Mutating a minibinder against a streptococcal ImmA/IrrE family metallo-endopeptidase

The starting design was a 71-residue minibinder that sat against an ImmA/IrrE family metallo-endopeptidase from Streptococcus, mainly through one strand and one helix. Every structure and effect described here came from computational prediction, not measurement.

Target sequence, possibly a single domain of the protein: MWERRGFYFPDERIIYVNGNLSQEEREEVILHELGHINHNPAHYKRLLYKYENEADRFMVRHLISEELSQCEPSDFNWLRFAERHKIATTWGEQIIQEEFYRLTGS

Starting binder: QEKWLKIKLSSGNKISITASKNGNYFKIKIITSPDPIDPDFLAKLIKFFLRAFDDFFDDDDDDFFIYFDIN

Computed backbone of the complex, before any changes:
């Protein structure tokens, strides 16, 4: 089953985002794609995992920063955050906890 | 139709964000001059833009679109 939420054309600097997404989902997709803004498209195939990890971290950092503007760091729960943003827990646990630590110093 | 935001910073930097509907997708074009721009600032600006035009993106009977493109 294949679903395309968004994609980015680096040469034209155009982001396409699926029109049936909610406001929150649109922001998530766009943040991920913006995480690629400094990536070299000539290297993307070779550096795919690195570039995708960097884009996911960019997105997650901004999403956590938004949540922290509305609640205390002690109220933050990484699993609830992952479920809210539909982030798979298999890769999300490490990234979310690391970015949360960077923002708060714990 | 399309929605757009164009700003000029005190530094002289210019940012243009344009959105339009393209089939089942919104086409978003971002132009910055000079390039590059701080991606963290751009993310905040784009979040503001998306929220300011939320009714446009929720597929109301609105004729307006938003374009992002990064040059």
């Amino acid at each position: 089953m294949w679903e395309r939420r968004g994609f980015y054309f680096p040469d034209e600097r155009i982001i396409y985002v699926n029109g049936n997404l909610s406001q929150e989902e649109r922001e998530e997709v766009i943040l991920h794609e913006l995480g690629h803004i400094n990536h070299n498209p000539a290297h993307y195939k070779r550096l795919l995992y690195k570039y995708e990890n960097e884009a996911d971290r960019f997105m997650v950092r901004h999403l956590i920063s938004e949540e922290l503007s509305q609640c205390e760091p002690s109220d933050f729960n990484w699993l609830r955050f992952a479920e809210r943003h539909k982030i798979a827990t298999t890769w999300g646990e490490q990234i979310i906890q690391e970015e949360f630590y960077r923002l708060t110093g714990s | 139709q399309e929605k757009w935001l164009k700003i000029k910073l005190s530094s002289g930097n210019k940012i243009s964000i344009t959105a339009s509907k393209n089939g089942n997708y919104f086409k978003i074009k971002i132009i910055t001059s000079p390039d590059p721009i701080d991606p963290d600032f751009l993310a905040k600006l784009i979040k503001f833009f998306l929220r300011a035009f939320d009714d446009f993106f929720d597929d109301d009977d609105d004729d307006f679109f938003i374009y992002f493109d990064i040059n």

The binder's third strand paired with a target strand, with backbone hydrogen bonds from binder N24, F26 and I28 to target G19, V17 and I15. Binder Y25 nestled among target F7, Y16, V17 and N18, and in the following loop, binder D35 formed a salt bridge with target R13.

The binder's first helix laid L42, I46 and L50 against target L34 and I30, and P39 and A43 against target F58. Salt bridges bordered this patch: binder D40 to target R61, binder K47 to target E66, binder R51 to target E27 and E66, and binder D54 and D58 to target R26. Each variant was made from the best design so far, called the parent, and all mutations were in the binder.

1. F to Y at position 26, with D to A at position 69, scored level with the parent. The tyrosine kept the strand contacts with target V17 and G19 and also reached target R26, which lost its salt bridge to binder D58. Position 69, in the second helix, had no lasting target contact with either side chain. Neither mutation was kept.

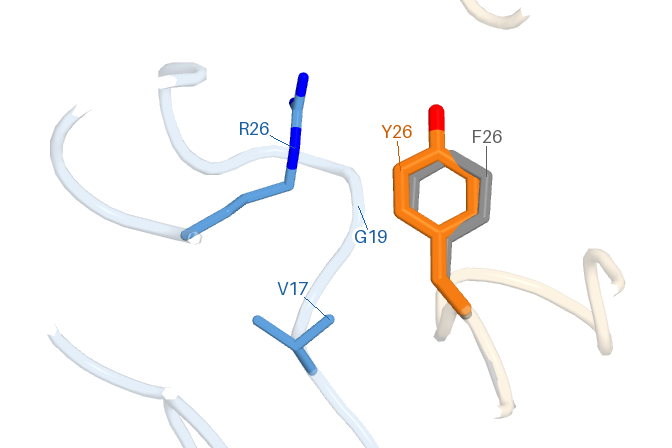
F to Y at binder position 26 near target V17, G19 and R26, with the old side chain gray, the new one orange and target residues blue. Each close-up shows one of several predicted models, with close polar atoms joined by dashes; the discussion ignores those that don't recur across predictions.

2. D to E at position 35 left predicted binding essentially unchanged and was not kept. Both acids formed the salt bridge with target R13, suggesting that this loop could accommodate an extra methylene group.

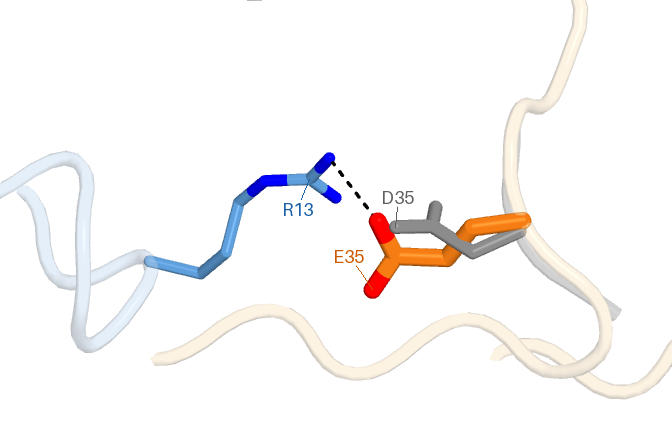
D to E at binder position 35, beside target R13.

3. I to M at position 30, with D to K at position 40, was predicted to weaken binding. Lysine lost the aspartate's salt bridge to target R61 and hydrogen bond to target H62, and nearby binder A43 came away from target F58 and H62. Position 30, in the third strand, only grazed the target before and after. Placing a positive charge near an arginine was the likelier problem, although the two mutations were not separated.

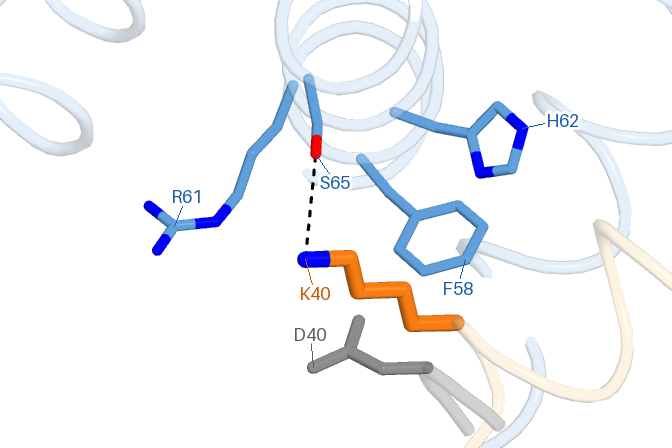
D to K at binder position 40, with target F58, R61, H62 and S65.

4. K to H at position 47 scored far below the parent. The lysine had reached from the first helix to target E66, and histidine, being shorter and mostly uncharged, would be a poor substitute in that salt bridge. The variant could not be placed reliably on the target, so this explanation rests on the parent's structure alone.

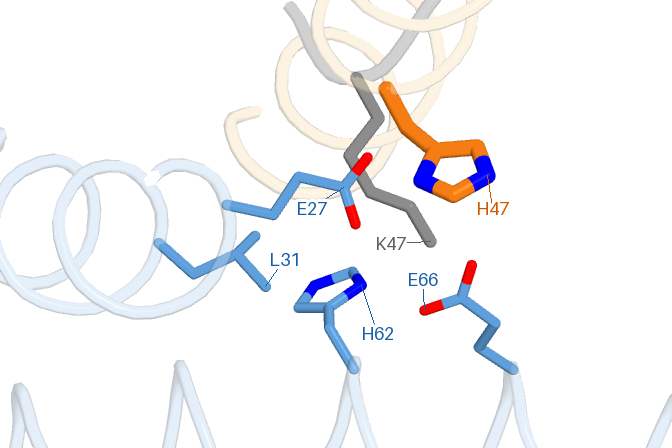
K to H at binder position 47, with target E27, L31, H62 and E66.

5. For N to W at position 22, with D to Y at position 40, the predicted effect was strongly negative. Tryptophan lost the asparagine's contact from the second strand to target Y16. Tyrosine lay against target F58, R61 and H62, with a hydrogen bond to R61 replacing the salt bridge. The strand pairing also changed: binder I28 let go of target I15, while binder F64 and I66 bonded to the backbone of target G19 and V17. Either mutation could have contributed to this rearrangement.

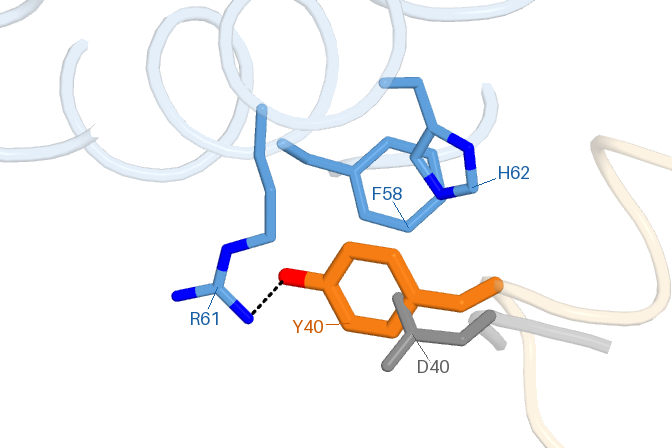
D to Y at binder position 40, with target F58, R61 and H62.

6. P to K at position 34 was predicted to strengthen binding. Neither side chain held a contact with the target from this loop position, but farther along, binder I37 and L42 both gained contact with target I37, and binder I37 made a backbone hydrogen bond to target N38. The salt bridge from binder D58 to target R26 was lost. Removing proline's backbone constraint may have let the loop settle closer to the target. This variant became the parent.

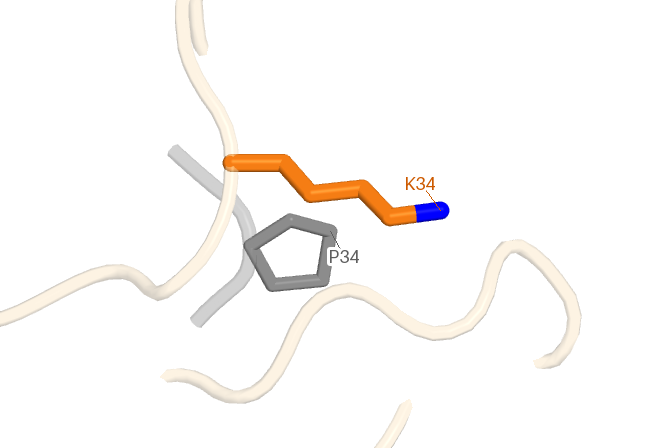
P to K at binder position 34, with no target residue near enough to draw.

7. A to D at position 43 was expected to reduce affinity. The small alanine had fitted against target F58 and H62. Aspartate made a salt bridge with target R61 and a hydrogen bond to H62, but binder D40 lost its own bridge to that arginine, and binder P39 left target F58. The new acid seemed to compete for an existing partner while putting charge into a snug, partly nonpolar site.

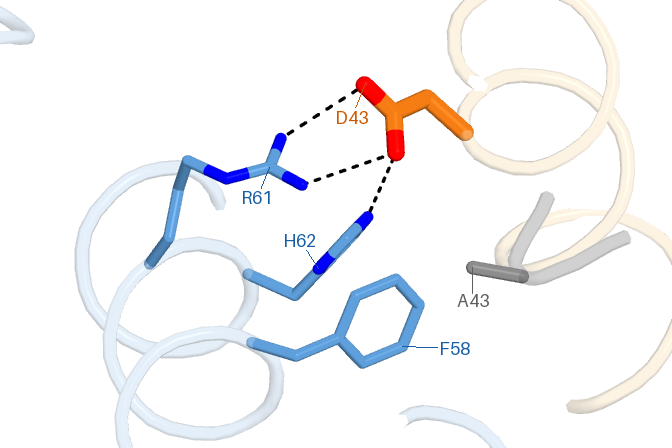
A to D at binder position 43, with the old binder laid onto the new pose beside target F58, R61 and H62.

8. I to T at position 31 made no clear difference to predicted affinity and was not kept. Although it lay in the third strand, neither side chain engaged the target. A hydrogen bond from binder N24 to target E3, present in this parent, disappeared at no evident cost.

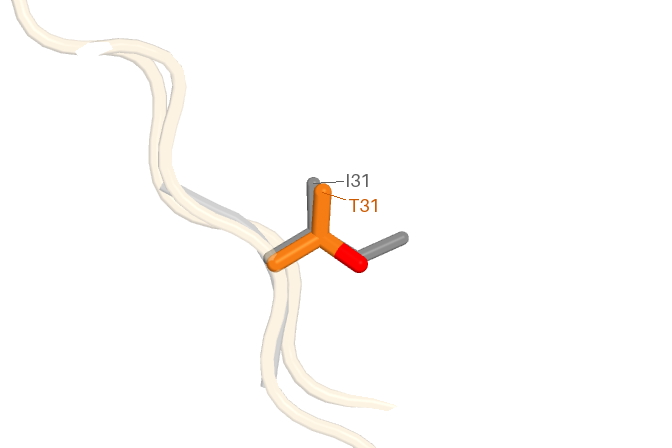
I to T at binder position 31, with no target residue within drawing range.

9. R to E at position 51 scored below the parent. Arginine had bridged target E27 and E66 from the first helix, whereas glutamate found no stable partner. The reversal removed both salt bridges and probably added repulsion from this acidic patch.

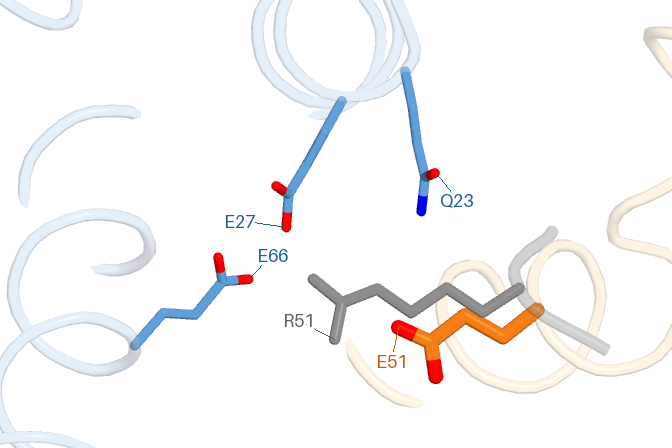
R to E at binder position 51, with target Q23, E27 and E66.

10. I to L at position 28, with I to F at position 37, was predicted to weaken binding greatly. Leucine preserved the backbone bond to target I15 and the contact with target I30. In the loop, phenylalanine touched target R13 as well as target I37, but the backbone bond to target N38 was gone, and binder L42 no longer met target I37. The bulky ring may have unseated the loop, though a cost from the leucine could not be excluded.

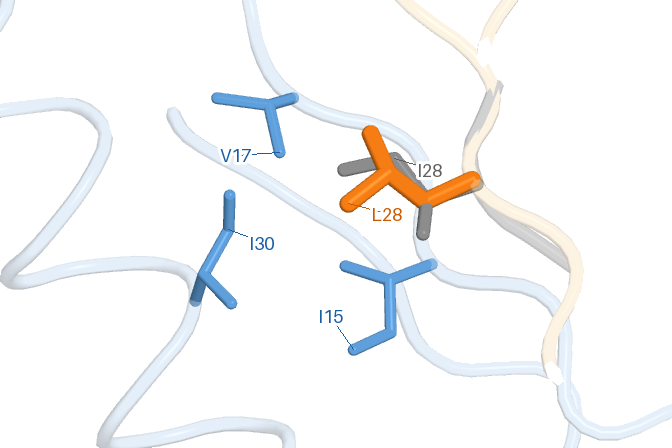
I to L at binder position 28, with target I15, V17 and I30.

11. P to E at position 39, with D to R at position 54, scored above the parent. Near the start of the first helix, glutamate retained proline's contact with target F58 and added a hydrogen bond to target N38. Position 54 only skimmed target Q23 in both parent and variant. Contacts also appeared between binder I30 and target I37, binder I46 and target I30, and binder L50 and target E27. The added bond and closer packing plausibly helped, but neither mutation could be credited alone. Both joined K34 in the new parent.

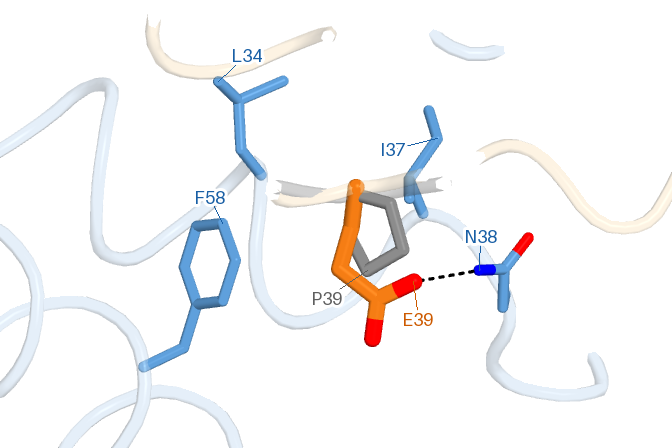
P to E at binder position 39, with target L34, I37, N38 and F58.

12. F to L at position 49 had a large negative predicted effect. This helix phenylalanine had no persistent target contact, and leucine merely brushed target L34, so direct contacts did not explain the result. Elsewhere, binder N22, F26 and E39 lost contacts with target Y16, V17 and N38, respectively, while other packing shifted. The ring may have supported the binder's own fold, holding helix and strand in position.

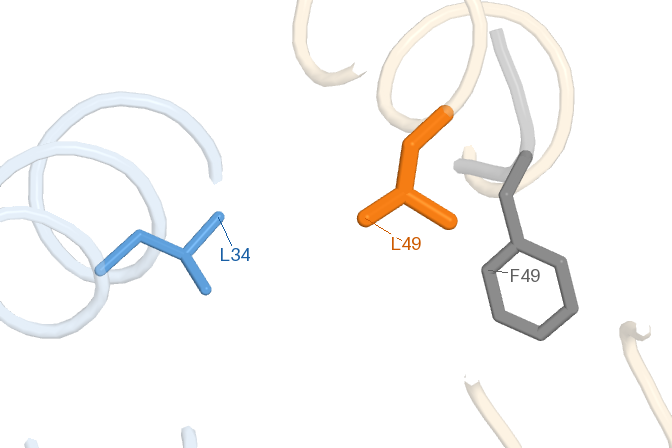
F to L at binder position 49, near target L34.

13. D to Y at position 40, this time alone, scored far below the parent. The aspartate's interactions with target R61 and H62 gave way to a hydrogen bond to target S65. Binder I30 also parted from target I37, and binder I46 from target I30. Together with the earlier lysine and tyrosine variants, this pointed to a preference for a compact acid here.

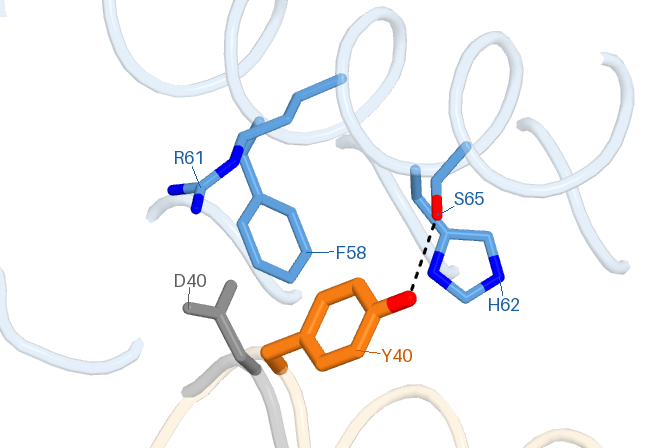
D to Y at binder position 40, with target F58, R61, H62 and S65.

14. I to L at position 28, with F to Q at position 57, was expected to reduce affinity. Leucine again maintained the strand bond and added packing against target I15. Glutamine, at the end of the first helix, lost phenylalanine's contact with target R26, which met binder F26 instead. Binder Y25 also lost contacts with target R4 and V17. Removal of the ring was a plausible cause, but this pair could not establish it.

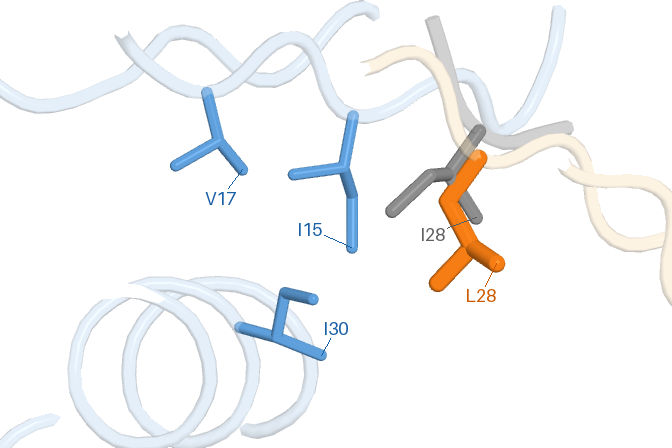
I to L at binder position 28, alongside target I15, V17 and I30.

15. Y to T at position 25 was predicted to weaken binding sharply. Tyrosine had covered target F7, Y16, V17 and N18 and hydrogen-bonded to the backbone of target R4. Of these partners, threonine kept only Y16. Threonine generally suits strands, but it apparently lacked the reach and broad surface to fill this site.

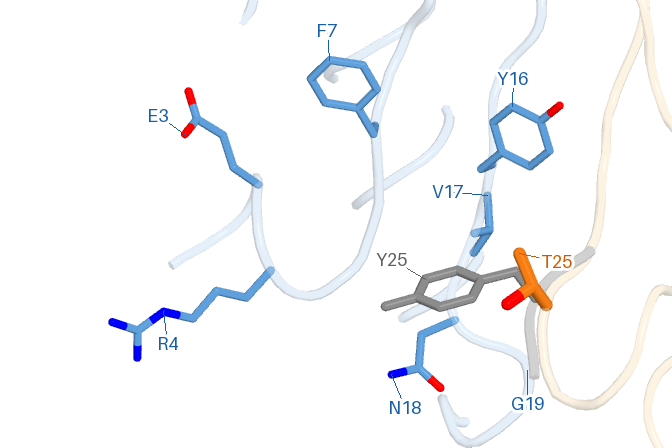
Y to T at binder position 25, with target residues including R4, F7, Y16, V17 and N18.

16. K to R at position 29, with I to T at position 31, scored about the same as the parent. Arginine rested on target I14 as lysine had, probably because both offer a long aliphatic stem. Position 31 again stayed out of the interface, and neither mutation was carried forward.

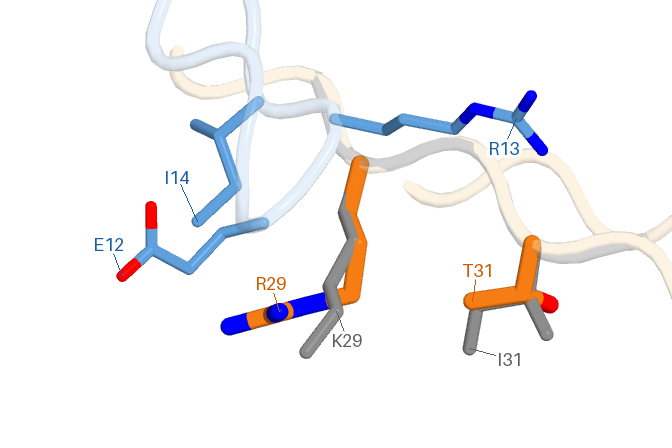
K to R at binder position 29 and I to T at position 31, with target E12, R13 and I14.

17. For F to Q at position 57 alone, the predicted effect was negative. Its contact with target R26 vanished again, and binder F26 again met that arginine. Binder I46 and L50 also lost contact with target I30 and E27, respectively. An aromatic ring can lie favorably against arginine, and here it may have anchored the end of the helix. This mutation could account for the drop in variant 14 without the leucine.

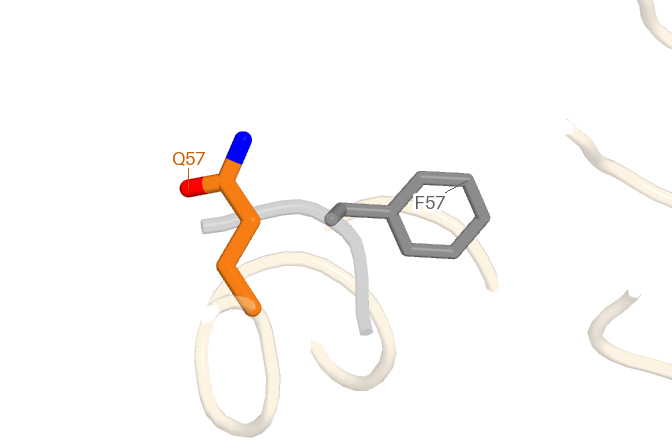
F to Q at binder position 57, with the old binder laid onto the new pose and no target residue close enough to draw.

18. F to Y at position 26, with A to D at position 43, was expected to reduce affinity substantially. Tyrosine kept its backbone bond to target V17 but traded packing there for target R26. Aspartate again engaged target R61 and H62, while binder Y25 and E39 lost their hydrogen bonds to target R4 and N38. Variants 1 and 7 made the aspartate the stronger suspect, although the tyrosine or the different parent may have deepened the loss.

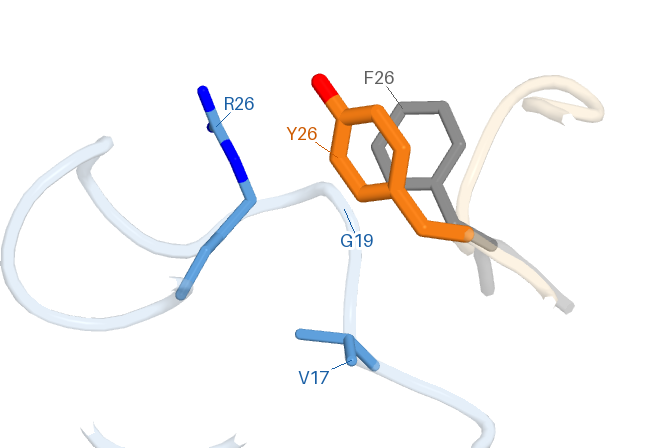
F to Y at binder position 26, with target V17, G19 and R26.

19. D to E at position 35, with I to F at position 37, scored below the parent. Glutamate held the salt bridge to target R13, as in variant 2. Phenylalanine repeated the pattern of variant 10, reaching target R13 but losing the backbone bond to target N38, and binder I30 and L42 both separated from target I37. Since the glutamate had been neutral in the starting design, the ring was the more probable cause.

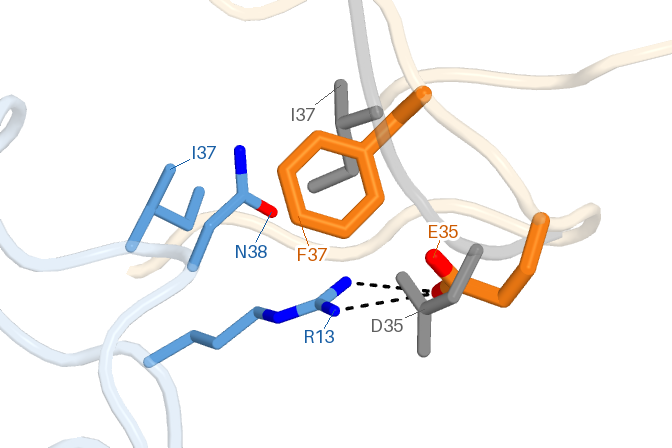
I to F at binder position 37 and D to E at position 35, with target R13, I37 and N38.

The best design was variant 11, which carried P to K at position 34, P to E at position 39 and D to R at position 54. It scored far above the starting design, and its interface was predicted with confidence.

Final binder: QEKWLKIKLSSGNKISITASKNGNYFKIKIITSKDPIDEDFLAKLIKFFLRAFRDFFDDDDDDFFIYFDIN

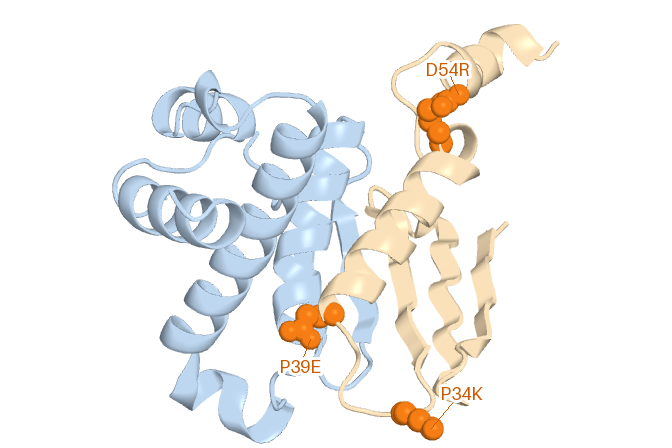
The whole final complex, with the target pale blue, the binder pale orange and side chains that differ from the start as orange spheres.

Overall, the predictions favored a binder strand paired along target R13 to G19, with a helix covering target I30, L34 and F58. On the strand, they favored a large tyrosine at binder position 25 over a small threonine. On the helix, nonpolar L42, I46 and L50 formed the core of the contact, though they were never varied. Around them, the preferred binder residues were a short acid at 40 for target R61 and H62, a small alanine at 43, long positive side chains at 47 and 51 for the acidic patch of target E27 and E66, and an aromatic ring at 57 for target R26.

The predictions also favored keeping binder F49 and replacing the loop proline at 34 with lysine, both apparently for indirect reasons. Binder E39 and R54 were supported only as a pair, and isoleucine looked safer than phenylalanine at 37, on evidence from double mutants. Binder positions 29, 31 and 35 tolerated the changes tried. The changes to avoid, according to these predictions, were removing or reversing the charges at 40, 47 and 51, adding an acid at 43, and giving up the rings at 25, 49 and 57.